Shaping an antibody Fv against Cas2

A tryptophan on an exposed strand marks this site on Cas2, a CRISPR-associated protein from Bacteroidota. Nearby lie an aspartate-bearing loop and helices studded with aromatic side chains. Nothing was measured at the bench: all structures and outcomes here came from computational prediction.

Target sequence: MTIYTISYDLSNPGRDYDSLSNAIKSYGNWWHQSGSVWIIASINTNSASIRDYLKQFIDSNDKLFVAKLHGEWAGYGFTKEEYDWMKSKKW

Starting Fv: VH: QVQLVESGGGLVKPGGSLRLSCAASGFDVSDYDMSWVRQAPGKGLEWVGRIESKKFGGTTDYAAPVKGRFTFSRDDSKNTLYLQMSSLKTEDTALYYCTTKRDSYSSFEKLNEYWGQGTLVTVSS VL: DIQMTQSPSSLSASVGDRVTITCRASQSIFRVLNWYQQKPGKAPKFLIYAAKFLGGGVPSRFRGSGSGTDFTLTISSLQPEDFATYYCQQTHETSRTFGQGTKVEIK

Modelled complex:
Amino acid sequence: MTIYTISYDLSNPGRDYDSLSNAIKSYGNWWHQSGSVWIIASINTNSASIRDYLKQFIDSNDKLFVAKLHGEWAGYGFTKEEYDWMKSKKW
Amino acid sequence: QVQLVESGGGLVKPGGSLRLSCAASGFDVSDYDMSWVRQAPGKGLEWVGRIESKKFGGTTDYAAPVKGRFTFSRDDSKNTLYLQMSSLKTEDTALYYCTTKRDSYSSFEKLNEYWGQGTLVTVSS
Amino acid sequence: DIQMTQSPSSLSASVGDRVTITCRASQSIFRVLNWYQQKPGKAPKFLIYAAKFLGGGVPSRFRGSGSGTDFTLTISSLQPEDFATYYCQQTHETSRTFGQGTKVEIK
Repeated sequence: MTIYTISYDLSNPGRDYDSLSNAIKSYGNWWHQSGSVWIIASINTNSASIRDYLKQFIDSNDKLFVAKLHGEWAGYGFTKEEYDWMKSKKW
Repeated sequence: QVQLVESGGGLVKPGGSLRLSCAASGFDVSDYDMSWVRQAPGKGLEWVGRIESKKFGGTTDYAAPVKGRFTFSRDDSKNTLYLQMSSLKTEDTALYYCTTKRDSYSSFEKLNEYWGQGTLVTVSS
Repeated sequence: DIQMTQSPSSLSASVGDRVTITCRASQSIFRVLNWYQQKPGKAPKFLIYAAKFLGGGVPSRFRGSGSGTDFTLTISSLQPEDFATYYCQQTHETSRTFGQGTKVEIK
């Protein structure tokens, strides 16, 4: 199980955001950490594959970043449920 | 509690018009992607179209059989989604549902979709 | 539009049976597929999202699988309340097409 962060900057609000959201959730374990940042837990994938799949749901002027996390993390201001989601992941 | 209630169905002649309503409670209709799905008597589910959340531009998309004849809109003051139907055909006869997903912060809380009970539209001479 | 084809159109089974329903997409939808259950006279009930993840309140006897174009819904031990029509739906592209449905009848 590998953990990725996905972040984007959508400059064109006329895009079908629900399709992007559906695509991210289809990786399985997900946390919509903030409006433009997701954490996912998935297998048999990598950052480039995730980026290449997700970019079809955004416009050419949008930004998309995908990075693998190492296991060390810290947060502030989240709910207990949000922290528990992250703590429940096997790195 | 999320609740969706459709209304405005009835009997209409071919070529006629009808406006369906989907009144929502427990969430703001402008915050979510909303869909219409129909089911002809004794038949399967057919996606009719969607309206995107206001934050993401409120764009609409329609299934090919209804494109140009059906129009979605929202009234934020009434928390209601509308489906304006025109140039109705006998093949538009169906029970019309509105639907939405309940968002969550994570997959720890399982996703759900909410459906109304539907409103029946009968297009008949 | 992406066409969704379900198989079989109907089946009969007994309580306790393992039931498998298939859904095929006309082009790859990755895992962006939902399953729905509809009982007579009721609105559809959301069952599965992302091909395999259970919706809220869905019993663990329901299992989804697949990726790409070929997907299955399996009920591991059929219960009397599981007789219904089941629909797949792709939400991969803007046109959110449904399969034609599979009716599961209790013998």

HC and LC mark the binder's heavy and light chains, each numbered sequentially; unprefixed residues belong to the target. Initially, HC Ser107 in CDR-H3 paired backbone to backbone with that tryptophan, Trp30, while HC Arg50, HC Lys101 and LC Arg96 formed salt bridges to Asp16 or Asp18. Each candidate was compared with the parent sequence, the best design up to that point.

The first candidate combined HC serine 104 to glycine with LC valine 32 to leucine, glutamate 93 to arginine and threonine 94 to valine. Predicted binding was essentially unchanged. The longer LC Leu32 reached Phe57 as well as Asn22, but LC Val94 lacked the hydroxyl that had bonded to Asp16. Gains and losses may have cancelled.

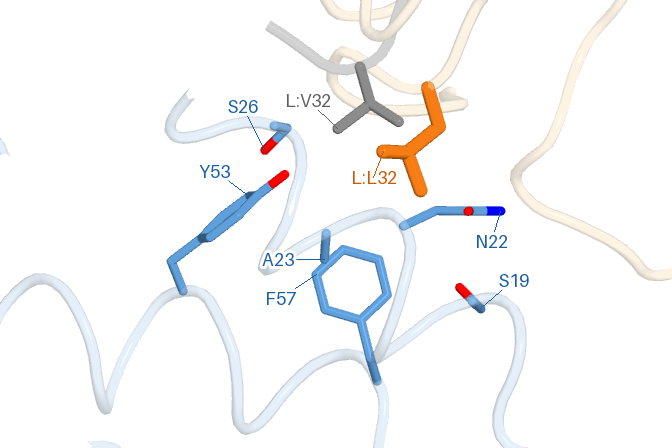
LC valine 32 to leucine near Asn22 and Phe57, with the old side chain gray, the new one orange and target residues blue. In every panel, a dashed line is a polar contact in that particular model; a bond that most other predictions lack is treated as absent in the text.

HC aspartate 33 to proline and phenylalanine 56 to leucine weakened predicted binding. Proline removed a negative charge beside Asp18, but the leucine in CDR-H2 touched only Tyr17, where the ring had also covered Leu10. Lost packing or a stiffened CDR-H1 could have been responsible.

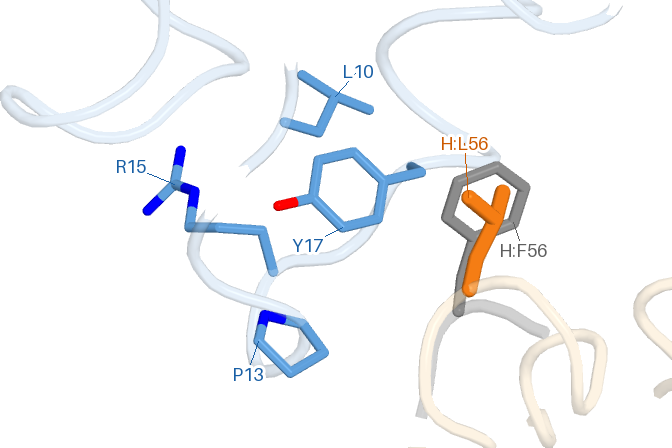
HC phenylalanine 56 to leucine beside Leu10 and Tyr17.

With HC phenylalanine 56 to alanine and LC phenylalanine 30 to tyrosine, predicted binding was much weaker. No reliable pose emerged. The original rings had rested on separate patches, HC Phe56 on Leu10 and Tyr17 and LC Phe30 on Ser26, Tyr27 and Tyr53, so either mutation might have mattered.

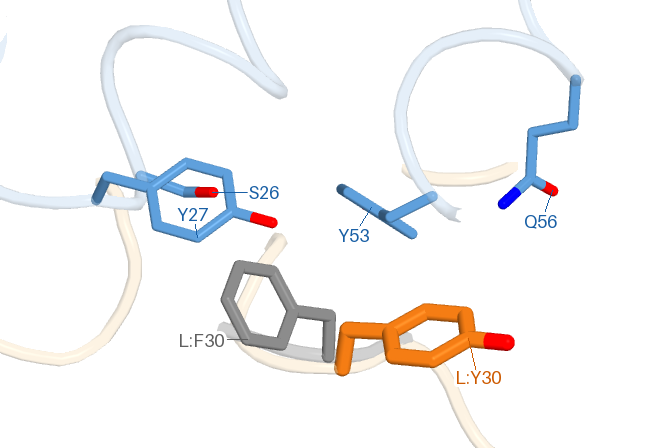
LC phenylalanine 30 to tyrosine, laid onto the earlier pose near Tyr27 and Tyr53.

Another candidate carried HC serine 107 to phenylalanine and glutamate 109 to histidine, plus LC phenylalanine 30 to leucine and valine 32 to glutamine. Predicted binding became far weaker, and the pose was uncertain. HC Ser107 had nestled against Asn29 and Trp30 and hydrogen-bonded to Trp85, a polar niche that seems ill suited to a bulky ring.

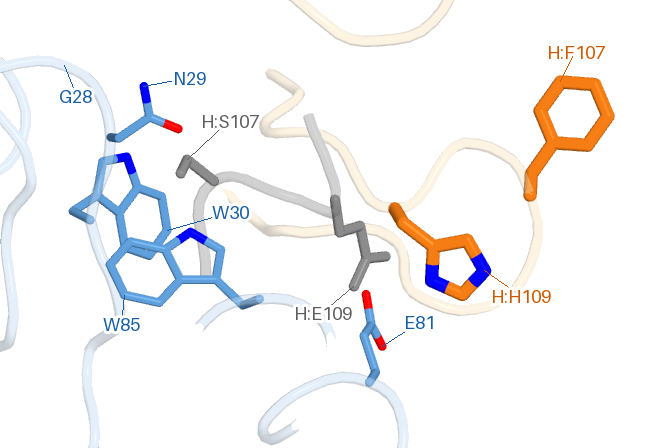
HC serine 107 to phenylalanine and glutamate 109 to histidine, laid onto the earlier pose near Trp30, Glu81 and Trp85.

HC arginine 50 to leucine and phenylalanine 108 to tryptophan also made predicted binding much weaker, leaving no dependable pose. Leucine could not replace the arginine's salt bridge to Asp16, and tryptophan may have crowded the surface of Asp84 and Trp85 where the phenylalanine had sat.

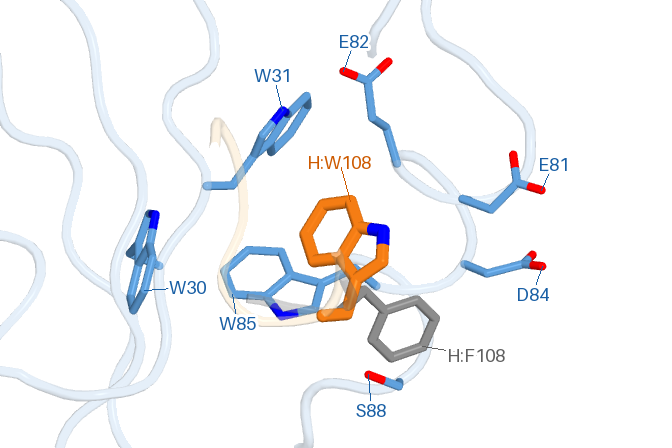
HC phenylalanine 108 to tryptophan near Asp84 and Trp85.

HC serine 106 to threonine, paired with LC valine 32 to leucine, strengthened predicted binding. Threonine, bearing an extra methyl group, kept the contacts with Trp31 and Trp85, added packing against Glu81 and Glu82, and hydrogen-bonded to Glu81. The leucine spanned Asn22, Ala23 and Phe57. Both apparently filled space better, and this candidate became the parent sequence.

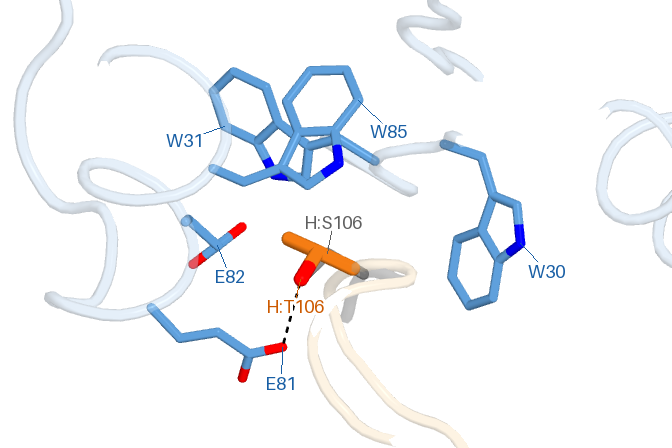
HC serine 106 to threonine among Trp31, Glu81, Glu82 and Trp85.

Next came HC tyrosine 105 to glutamine, serine 107 to alanine and phenylalanine 108 to asparagine, with LC leucine 32 to tyrosine. Predicted binding was far weaker. The Fv adopted a different pose, losing its backbone pairing with Trp30 and His32 and its packing on Trp85, while LC Tyr32 lay against Arg15 and Tyr17.

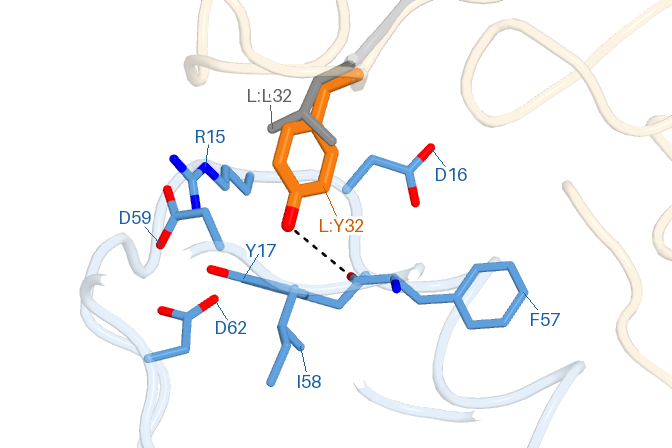
LC leucine 32 to tyrosine near Arg15, Tyr17 and Phe57, with the old binder laid onto the new pose.

For LC leucine 32 to serine and glutamate 93 to arginine, predicted binding was weaker. The small, polar serine gave up the packing on Ala23 and Phe57, and the arginine brought positive charge close to Arg15. LC Thr94 also lost its hydrogen bond to Asp16.

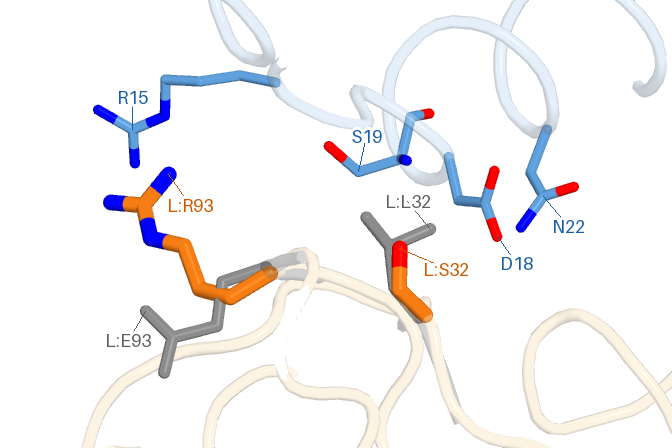
LC leucine 32 to serine and glutamate 93 to arginine near Arg15 and Asn22, with the old binder laid onto the new pose.

HC aspartate 33 to valine and threonine 59 to valine left predicted binding about level. HC Val33 packed against Asp18 in place of a like charge, and HC Val59 met Gly14 just as threonine had. Relieving the apparent repulsion brought no evident benefit.

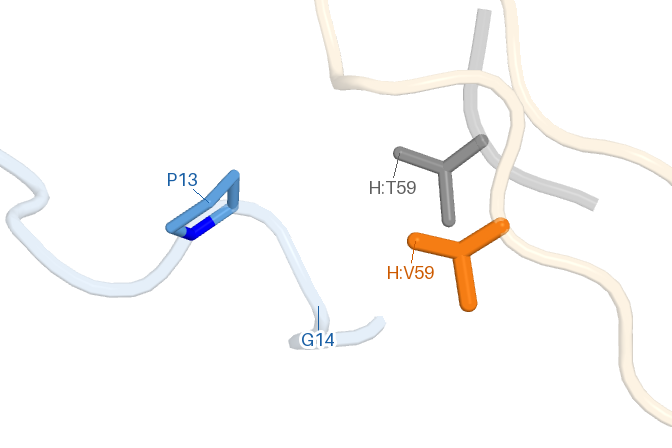
HC threonine 59 to valine beside Pro13 and Gly14.

LC tyrosine 49 to glycine and glutamate 93 to aspartate produced much weaker predicted binding. Both original residues had only grazed the target, so their contacts explain little. HC Phe56 and HC Thr59 lost their packing too, suggesting that the framework tyrosine may have helped support the wider interface.

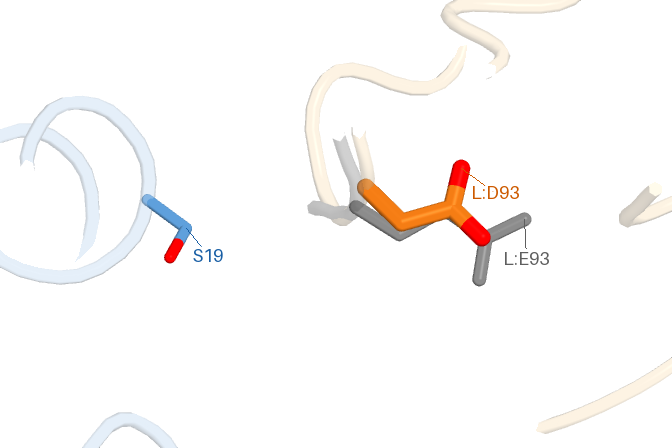
LC glutamate 93 to aspartate near Ser19.

Predicted binding scarcely moved with HC aspartate 33 to alanine and LC phenylalanine 30 to glutamine. Alanine made no lasting contact. Glutamine stayed against Tyr53 and traded packing on Gln56 and Phe57 for a hydrogen bond to Gln56, while LC Arg31 gained contacts with Ser26 and Tyr53, perhaps compensating.

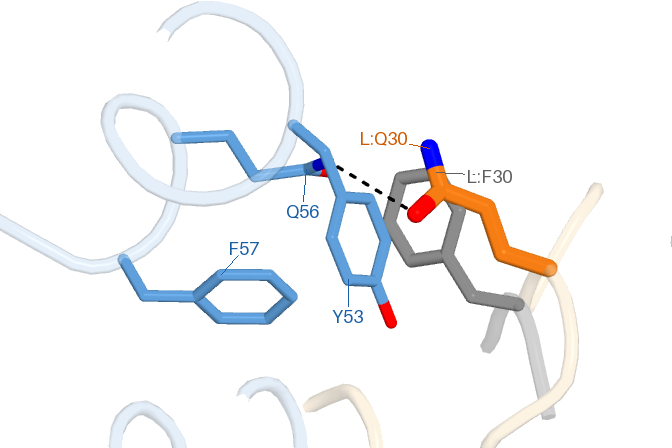
LC phenylalanine 30 to glutamine near Tyr53, Gln56 and Phe57.

HC tyrosine 105 to lysine and LC phenylalanine 30 to tryptophan gave stronger predicted binding. Lysine preserved the backbone pairing with His32, added another hydrogen bond to that residue's backbone, and lay against Glu82, whose acidity plausibly suited it. The tryptophan covered Tyr53 and Gln56. Both mutations entered the parent sequence.

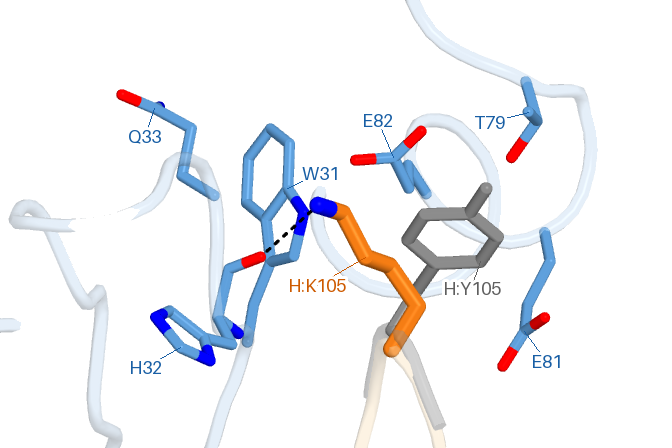
HC tyrosine 105 to lysine beside His32 and Glu82.

A further candidate joined HC glutamate 52 to glutamine and lysine 105 to tyrosine with LC phenylalanine 53 to leucine and histidine 92 to valine. Its predicted binding was weaker. Restoring tyrosine removed the extra bond to His32, LC Leu53 retained Gly28 but lost Ser26, and LC Val92 gave up contacts with Gln56 and Phe57. No single loss could be blamed.

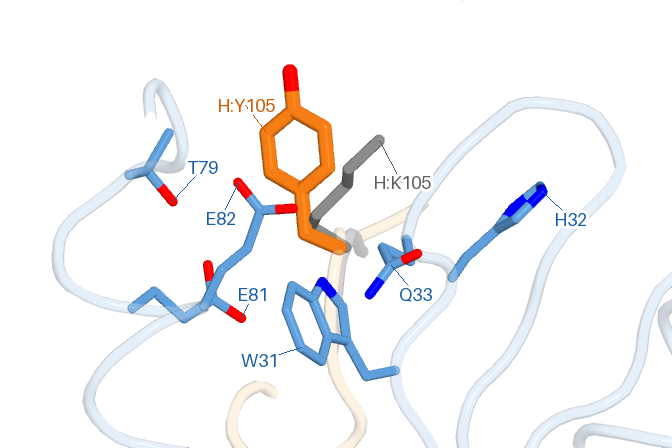
HC lysine 105 to tyrosine near His32, Thr79 and Glu82.

Combining HC glutamate 52 to glutamine, lysine 55 to alanine, lysine 105 to tyrosine and serine 107 to glycine made predicted binding far weaker. HC Gln52 bonded to the backbone of Arg15 and Tyr17, but the extra His32 bond disappeared again. Glycine kept only the backbone pairing with Trp30, forfeiting serine's packing and its bonds to Asn29 and Trp85, which suggests that the serine side chain mattered.

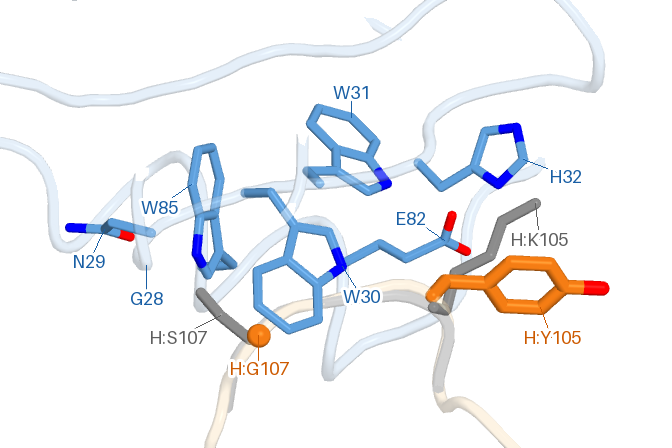
HC lysine 105 to tyrosine and serine 107 to glycine near Trp30, His32 and Trp85.

HC tyrosine 32 to alanine and serine 104 to glycine, together with LC histidine 92 to valine and glutamate 93 to arginine, yielded stronger predicted binding. The mutated residues touched little, though LC Val92 kept a backbone bond to Ser19. Elsewhere, HC Asp103 settled against Trp30, HC Thr106 regained a backbone bond to Glu81, and LC Trp30 reached Phe57. The benefit may therefore have been indirect, and all four mutations were carried forward.

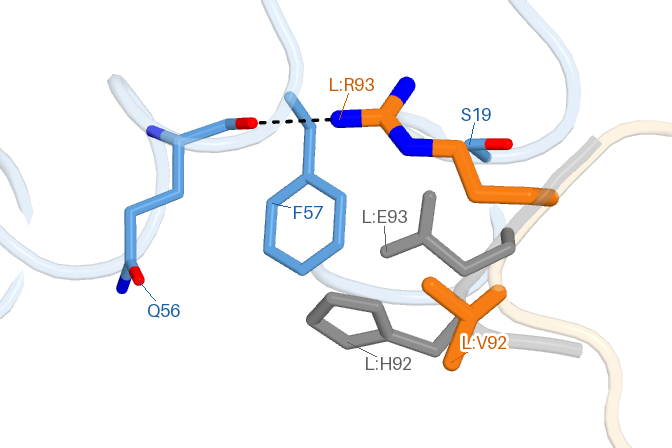
LC histidine 92 to valine and glutamate 93 to arginine near Ser19, Gln56 and Phe57.

After HC threonine 106 to asparagine and LC phenylalanine 53 to asparagine, predicted binding was much weaker. HC Asn106 still met Trp31 and Trp85 but lost Glu81 and Glu82, while LC Asn53 merely brushed Gly28, where the ring had covered both Ser26 and Gly28. The amides apparently fitted these surfaces less well.

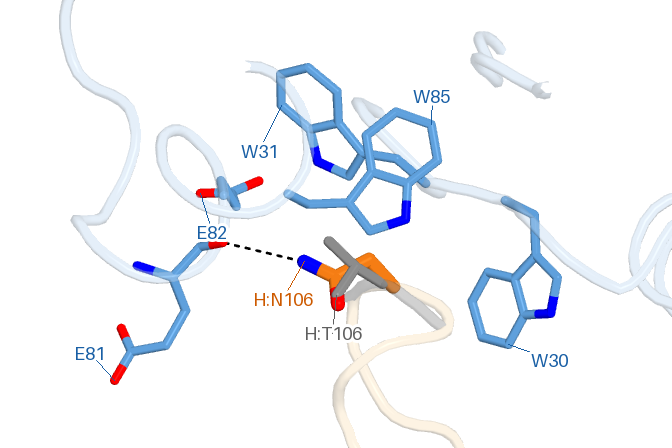
HC threonine 106 to asparagine near Trp31, Glu81 and Trp85.

The best design was thus the parent sequence carrying HC Ala32, Gly104, Lys105 and Thr106 with LC Trp30, Leu32, Val92 and Arg93. Its modelled interface was confident, and its predicted binding was far stronger than at the start.

Final Fv: VH: QVQLVESGGGLVKPGGSLRLSCAASGFDVSDADMSWVRQAPGKGLEWVGRIESKKFGGTTDYAAPVKGRFTFSRDDSKNTLYLQMSSLKTEDTALYYCTTKRDGKTSFEKLNEYWGQGTLVTVSS VL: DIQMTQSPSSLSASVGDRVTITCRASQSIWRLLNWYQQKPGKAPKFLIYAAKFLGGGVPSRFRGSGSGTDFTLTISSLQPEDFATYYCQQTVRTSRTFGQGTKVEIK

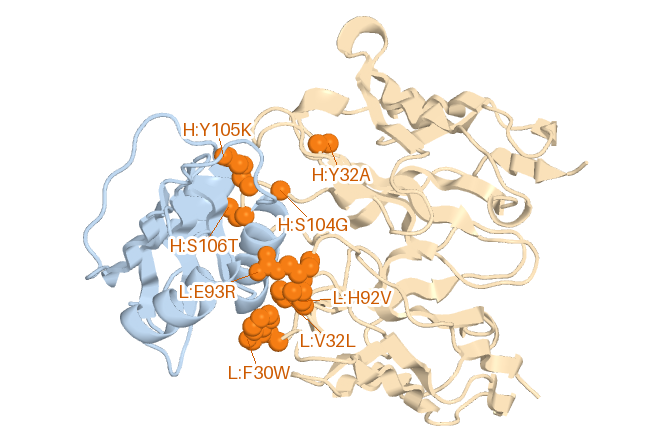
The final complex, with the target pale blue, the binder pale orange and mutated side chains as orange spheres.

Because mutations came in groups, individual preferences remain inferences. The predictions favored a CDR-H3 paired with the backbone of Trp30 and His32, with lysine at HC 105 beside Glu82, threonine at HC 106 reaching Glu81, a small hydroxyl at HC 107 and phenylalanine at HC 108 against Trp85. They favored positive charges facing Asp16 and Asp18, leucine at LC 32 against Phe57, and aromatic rings at HC 56, LC 49 and LC 53. Tryptophan suited LC 30, although glutamine was tolerated, and HC 33 accepted valine or alanine. The changes to avoid were those that accompanied weaker predicted binding: replacing HC Ser107, removing the charge of HC Arg50, shrinking the rings at HC 56, LC 49 or LC 53, and making LC 32 polar.